The target is a polymerase nucleotidyl transferase domain-containing protein from Methylobacterium.

Target sequence: MTKPASVAELVPATGEYPALKTLLKRIEAVYAPEDVLLFGSRAKGTAGPDSDWDLLVVLPDDADERLLDPLLGYETQRGSGIYADVLCSFKSEFLADLGVANSRTRDIAGHAVRVFSR

Starting minibinder: MRRRFRRLRRFLRRRSMRSALERIREYLSRGRNREASEYLLYFVKQLLFEISRYIPGASREDQFEIIRRYFRENGIPPEITEAVIRRAR

Folding the sequences together gives this model.
Amino acid sequence: MTKPASVAELVPATGEYPALKTLLKRIEAVYAPEDVLLFGSRAKGTAGPDSDWDLLVVLPDDADERLLDPLLGYETQRGSGIYADVLCSFKSEFLADLGVANSRTRDIAGHAVRVFSR
Amino acid sequence: MRRRFRRLRRFLRRRSMRSALERIREYLSRGRNREASEYLLYFVKQLLFEISRYIPGASREDQFEIIRRYFRENGIPPEITEAVIRRAR
């Protein structure tokens, strides 16, 4: 299996979710991401009204390592109108995990929706 | 397996991770336990994600043991750790 060169090749589906509008603007300003992926129940269409939003912020590999601070994700989503798990990963690290059986990257790629792309 | 734990430990020693824990300890020292617990819960969710990347196939209980050890080594009281883990289940 050939590894994809980009997140768009791995996760071709795109989507717009009005509930994410405020949070995505904050994520763009804080993280300057290459892509943001929605995954989990909201992406699968199995969510209930109280389900969390699961987001993965894919950073360019030259991004500041301090952006991996988990408290930054919490502060970014707080007060955005929803409760979201804002996770963060460097692009090359995310893509490299495709070669690992049962990896989170394979699981996410199987259902994720790109909600922001640069 | 031992190589994967070494990579995980290197990740956990990053300044961003240590700085987050220092800020959480500061909240605890000022008696802001509710805020500290919310930050720790979020941190646990991030750690579960990261551990699954470095050690795919680890059981949830194995992941929590790694988190317990990490929090203990970084000065988080075990009773706070257990309360947060219960919420994360």

All structures here, and all verdicts on binding, are computed rather than measured.

What are the binder edits Arg14 to Tyr and Lys45 to Glu likely to do to binding? Likely diminish it, so the starting sequence remains the working design. In a binder loop, Tyr14 rests against the target's Glu65 and Leu68 but gives up arginine's salt bridge to Glu93. On helix 3, Lys45 pairs with the target's Asp52 and Asp85, whereas glutamate puts a negative charge beside Asp85. Both edits plausibly spoil the charge match, though their effects cannot be separated.

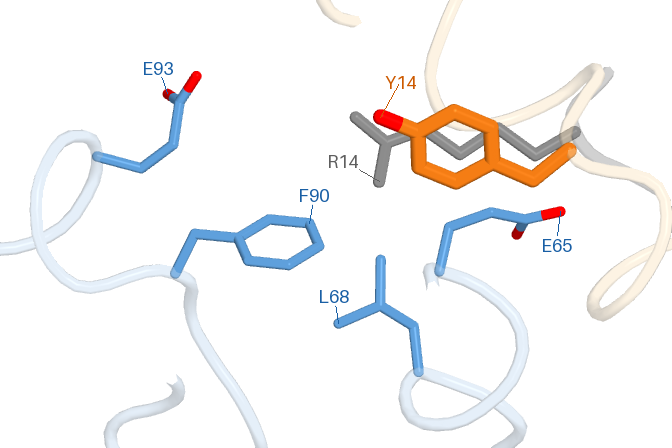
Arg14 to Tyr, with the old side chain gray, the new one orange, and the target's Glu65, Leu68, Phe90 and Glu93 blue. Each close-up shows one of several predicted models, with close polar atoms joined by dashes; the discussion ignores those that don't recur across predictions.

Is predicted binding better after Ala20 to Arg and Tyr42 to Gln, or not? It is far worse. In the working design, Ala20 on helix 2 sits against the target's Pro70 and Leu71, while Tyr42 on helix 3 lies along target Gly73 and Tyr74 and hydrogen-bonds to the backbone of Ala84 and Val86. The mutant cannot be placed reliably on the target, so crowding at position 20 and loss of the ring at 42 are only possible explanations.

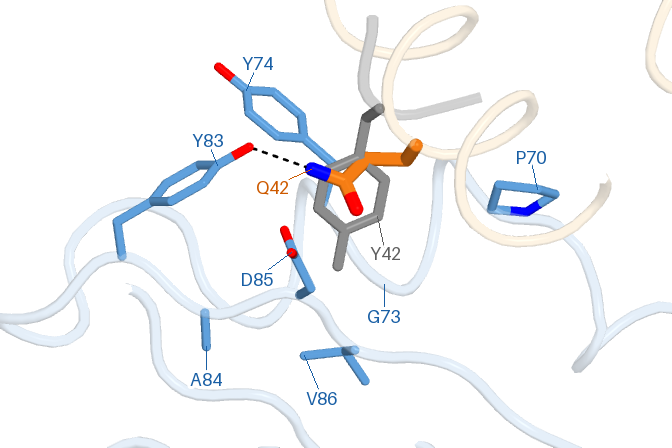
Tyr42 to Gln, shown with the target's Pro70, Gly73, Tyr74, Ala84 and Val86.

Tyr39 to Met: keep or toss? Either would do, as predicted binding is about the same, and the working design retains tyrosine. On helix 3, methionine still covers the target's Leu71 and Tyr74 but loses the contact and hydrogen bond with Glu75. This suggests that nonpolar packing matters more here than that bond.

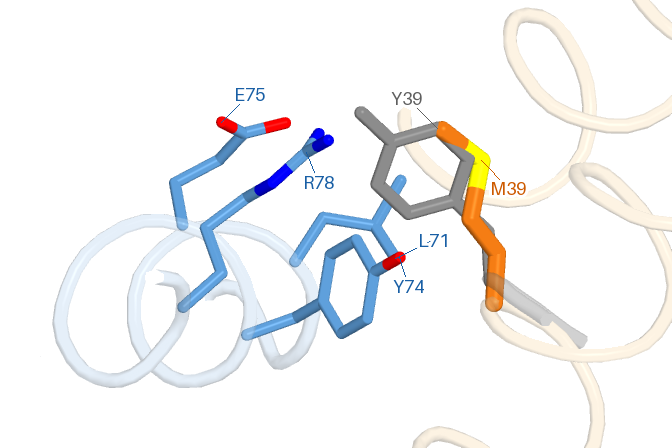
Tyr39 to Met beside the target's Leu71, Tyr74, Glu75 and Arg78.

Does Ala20 to Leu raise, lower or preserve predicted binding? It lowers it sharply, and no dependable model of the complex emerges. Alanine's methyl group nestles against the target's Pro70 and Leu71, probably with no room for a long side chain. That reading also fits the earlier mutant with arginine here.

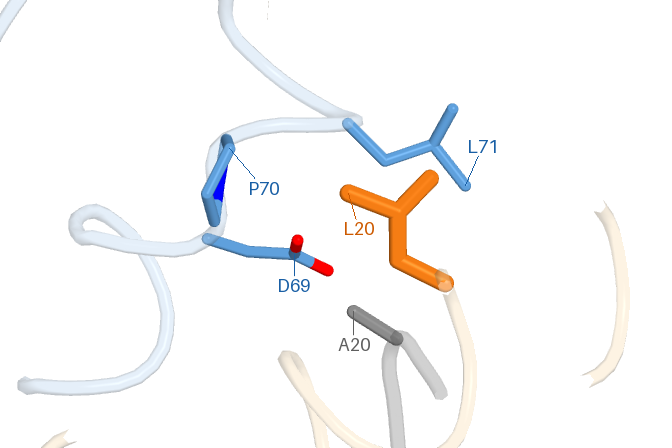
Ala20 to Leu next to the target's Asp69, Pro70 and Leu71.

Is the Met17 to Phe mutant predicted to be a poorer binder than the working design? No, a better one, and Phe17 is carried forward. Both side chains reach from helix 2 to the target's Pro70, so the contacts alone do not explain the gain. Aromatic rings often stack well on proline, and phenylalanine has less flexibility to lose than methionine; either could contribute.

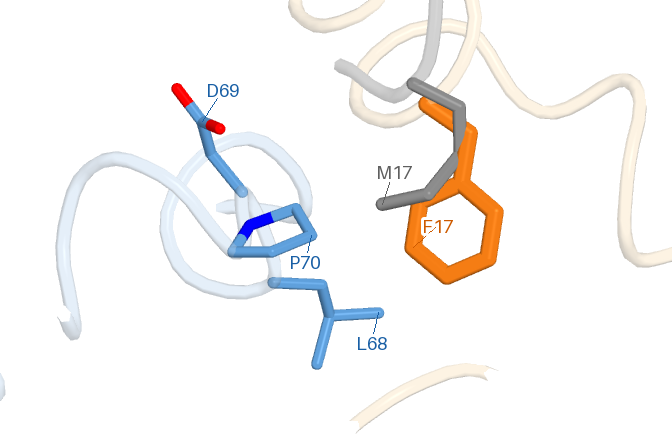
Met17 to Phe with the target's Leu68, Asp69 and Pro70.

What are Tyr39 to Phe, Phe49 to Leu and Pro56 to Gln likely to do to binding? Likely weaken it. Phe49 on helix 3 spans the target's Leu56, Leu87, Ser89 and Arg104, but leucine reaches only Arg104. Phe39 lacks the hydroxyl that bonds to target Glu75, while Gln56 in the loop keeps proline's contact with target Val100. The binder's Arg60 also ends up near the like-charged Arg104. Thinner packing at 49 is a reasonable suspect, though it is not tested alone.

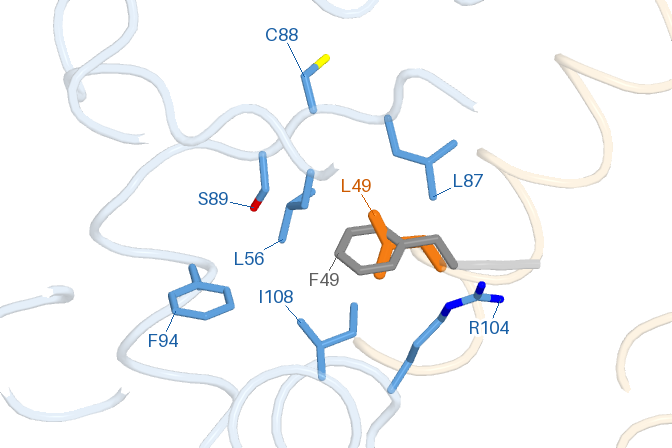
Phe49 to Leu among the target's Leu56, Leu87, Ser89 and Arg104.

Is modelled binding better after Arg14 to Glu? No, it is worse. Arginine forms a salt bridge with the target's Glu65 and leans on Leu68; glutamate finds no lasting partner, and the binder's Ser16 loses a hydrogen bond to Glu65. A negative charge seems poorly suited to this acidic patch.

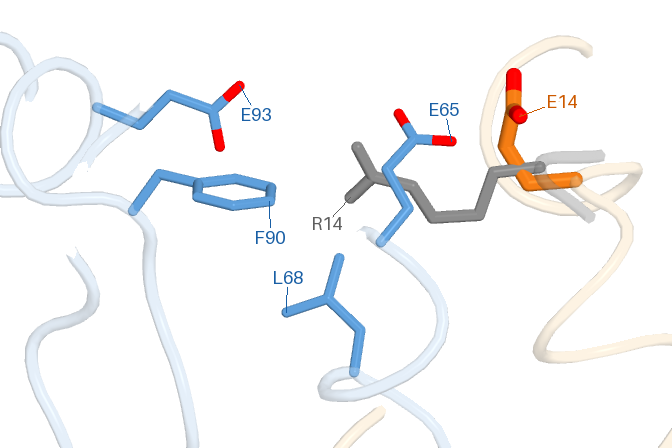
Arg14 to Glu near the target's Glu65, Leu68, Phe90 and Glu93.

Ser16 to Ala with Ser52 to Gly: keep or toss? Keep; predicted binding improves, and both enter the working design. On helix 2, Ala16 gives up serine's hydrogen bonds to target Glu65, stays against Asp69 and adds a nonpolar contact with Leu68. On helix 3, Gly52 replaces serine's packing against target Arg104 with a hydrogen bond between the backbones, and the binder's Pro56 now meets target Asn102. Smaller side chains may allow a closer approach, but neither edit can claim the credit alone.

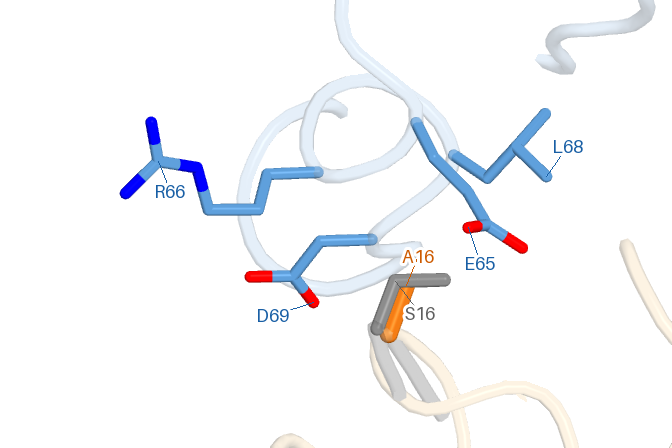
Ser16 to Ala alongside the target's Glu65, Arg66, Leu68 and Asp69.

Do Tyr42 to Val and Gln46 to Tyr raise, lower or preserve predicted binding? They lower it. Valine keeps only target Tyr74 from tyrosine's broad footprint and loses the hydrogen bond to Ala84. One turn along helix 3, Tyr46 keeps glutamine's contacts and adds a hydrogen bond to the backbone of target Leu68, which apparently does not make up for the losses.

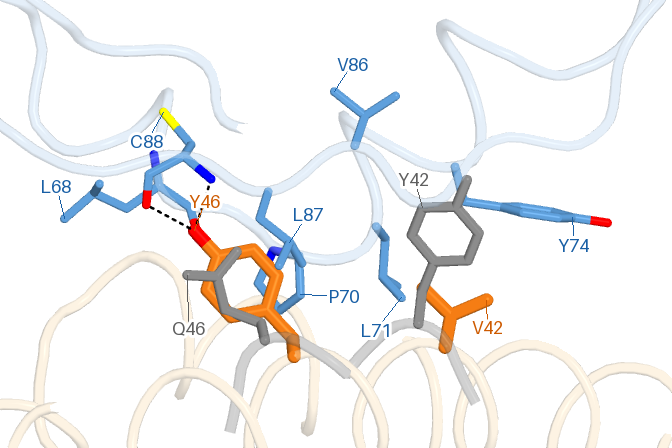
Tyr42 to Val and Gln46 to Tyr, with the target's Leu68, Pro70, Tyr74, Leu87 and Cys88.

Is a mutant combining Arg14 to Lys, Glu38 to Arg and Phe43 to His expected to bind more poorly than the working design? Yes, far more poorly. Lys14 keeps the salt bridge to target Glu65 but loses Glu93 and Leu68. On helix 3, Arg38 still touches target Tyr74, and His43 still touches target Pro70. These modest changes do not readily explain so large a drop, although the more polar histidine may be a poor partner for proline.

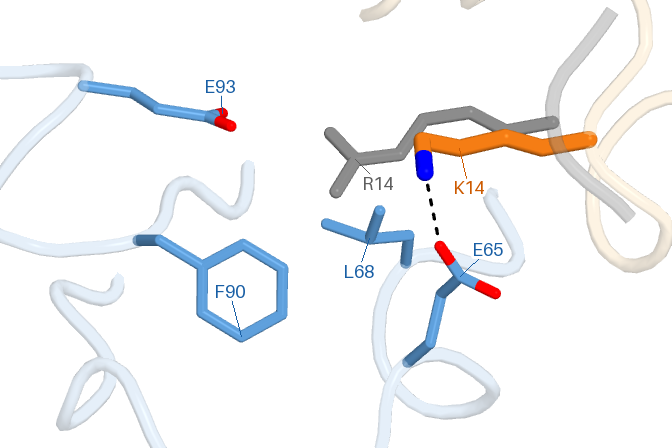
Arg14 to Lys, shown with the target's Glu65, Leu68, Phe90 and Glu93.

What is Phe43 to Val likely to do to binding? Likely diminish it. Valine still meets the target's Pro70, but the packing around it shifts: the binder's Ala20 gains contact with that proline and Gln46 loses it. A short, branched side chain probably covers the proline less well than a phenyl ring, and it is less at home in a helix.

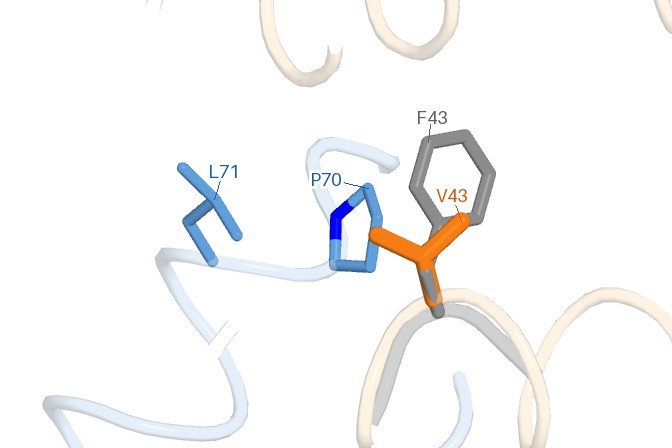
Phe43 to Val beside the target's Pro70 and Leu71.

Is predicted binding better after Tyr39 to Gly, Tyr42 to Trp and Phe43 to Val, or not? It is much worse. Gly39 only grazes target Leu71 and abandons Tyr74 and Glu75. Trp42 spreads widely over the target but lacks tyrosine's hydrogen bond to Ala84, and the binder's Lys45 loses its salt bridge to target Asp52. Val43, still on target Pro70, is unfavorable by itself, and the other edits probably add to the cost.

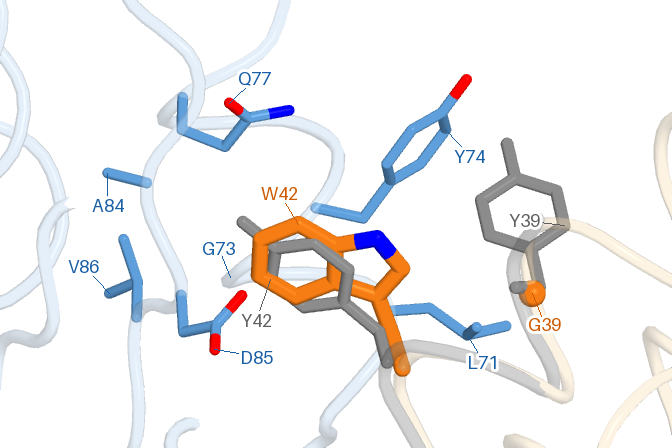
Tyr42 to Trp and Tyr39 to Gly, with the target's Leu71, Gly73, Tyr74, Gln77 and Ala84.

Gln46 to Tyr on its own: keep or toss? Toss; predicted binding worsens. Like glutamine, tyrosine contacts the target's Pro70 and Leu87 and bonds to the backbone of Cys88. However, the binder's Lys45 loses its salt bridge to target Asp85, and Tyr42 slips off target Gln77. The larger ring seems to fit at its neighbors' expense.

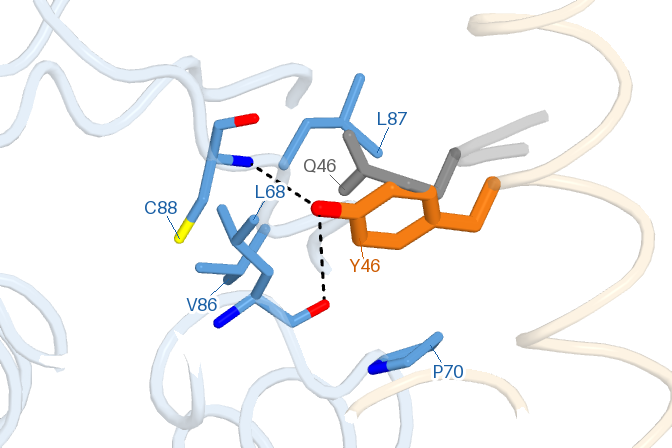
Gln46 to Tyr among the target's Leu68, Pro70, Val86, Leu87 and Cys88.

Does Leu41 to Ile raise, lower or preserve computed binding? It roughly preserves it, and the working design keeps leucine. Either side chain on helix 3 only brushes the target's Tyr83, so exchanging these isomers presumably changes little at the interface.

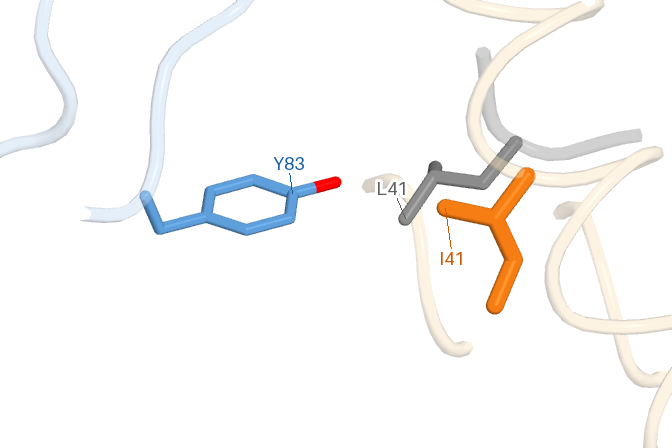
Leu41 to Ile near the target's Tyr83.

Is the mutant with Phe11 to Tyr, Arg18 to Leu and Arg53 to Tyr predicted to bind more poorly than the working design? No, it is predicted to bind better, and all three edits are adopted. Neither Tyr11 on helix 1 nor Leu18 on helix 2 holds a stable contact. On helix 3, Tyr53 leaves arginine's target partners, Glu93 and Asp97, to lie against Ser103, Arg104 and Asp107, hydrogen-bonding to the last. The binder's Glu50 also gains contact with Arg104, and Phe49 with the target's Phe39. The contacts point toward position 53, but this mutant does not isolate it.

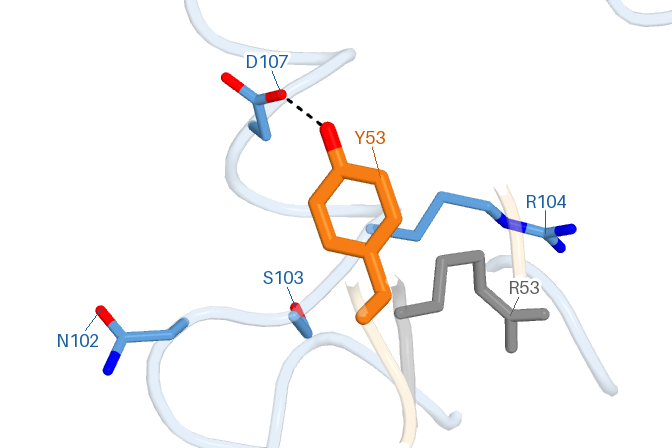
Arg53 to Tyr, with the old binder laid onto the new pose, beside the target's Asn102, Ser103, Arg104 and Asp107.

What are Ser19 to Asn, Gln46 to Tyr and Tyr53 to Arg likely to do to binding? Likely reduce it. Position 19 on helix 2 has no regular partner either way. Arg53 recovers the salt bridge to target Asp97 but surrenders Ser103 and Asp107. Tyr46 adds contacts with target Pro70 and Cys88, while the binder's Tyr42 loses its bond to target Ala84. Since Tyr46 is unfavorable in an earlier mutant, the blame cannot simply go to Arg53.

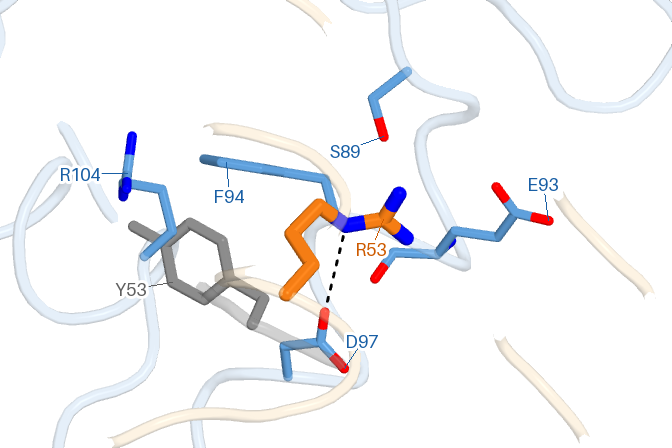
Tyr53 to Arg, with the old binder laid onto the new pose, near the target's Glu93, Phe94, Asp97 and Arg104.

Is predicted binding better after Tyr42 to Val alone? No, it is far worse. Tyrosine lies across the target's Gly73, Tyr74, Gln77, Tyr83 and Asp85 and bonds to the backbone of Ala84 and Val86; valine reaches only Tyr74. On helix 2, Ala20 also loses target Pro70 and Arg23 loses target Leu71, suggesting that Tyr42 helps seat the whole binder.

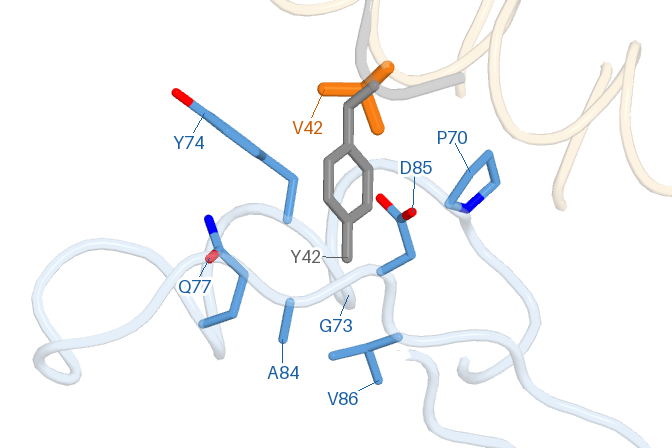
Tyr42 to Val with the target's Gly73, Tyr74, Gln77, Ala84, Asp85 and Val86.

The best design overall carries Phe11 to Tyr, Ser16 to Ala, Met17 to Phe, Arg18 to Leu, Ser52 to Gly and Arg53 to Tyr. It is predicted to bind far better than the start, and its interface is modelled with confidence.

Final sequence: MRRRFRRLRRYLRRRAFLSALERIREYLSRGRNREASEYLLYFVKQLLFEIGYYIPGASREDQFEIIRRYFRENGIPPEITEAVIRRAR

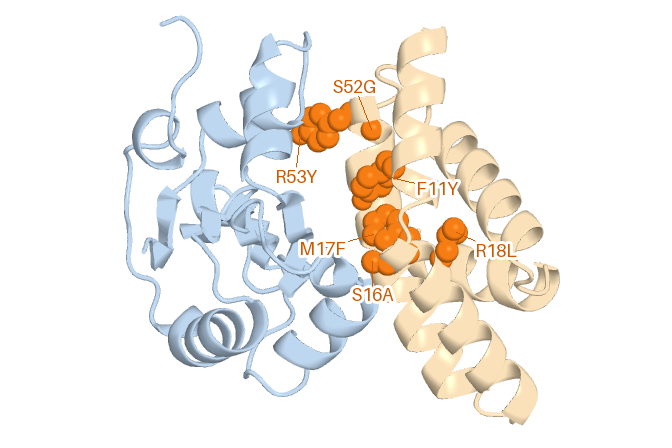
The whole final complex, with the target pale blue, the binder pale orange and the side chains that differ from the start as orange spheres.

What, then, does this target want from a binder? Around its Pro70 and Leu71, the predictions favor a close nonpolar fit, with phenylalanine at binder positions 17 and 43 and a small alanine at 20. They strongly favor tyrosine at 42, which combines broad packing with hydrogen bonds to the backbone of a target strand. Position 39 accepts tyrosine or methionine against target Leu71 and Tyr74, and the peripheral position 41 takes leucine or isoleucine.

Facing the target's acidic residues, the predictions favor arginine at binder position 14. On the weaker evidence of combined edits, they also favor Lys45 near target Asp52, Ala16 against target Leu68, and Phe49, Gly52 and Tyr53 around target Arg104. They argue against long side chains at 20, valine at 42 or 43, negative charge at 14 and probably 45, and tyrosine at 46, which keeps its own contacts but appears to disturb those of its neighbors.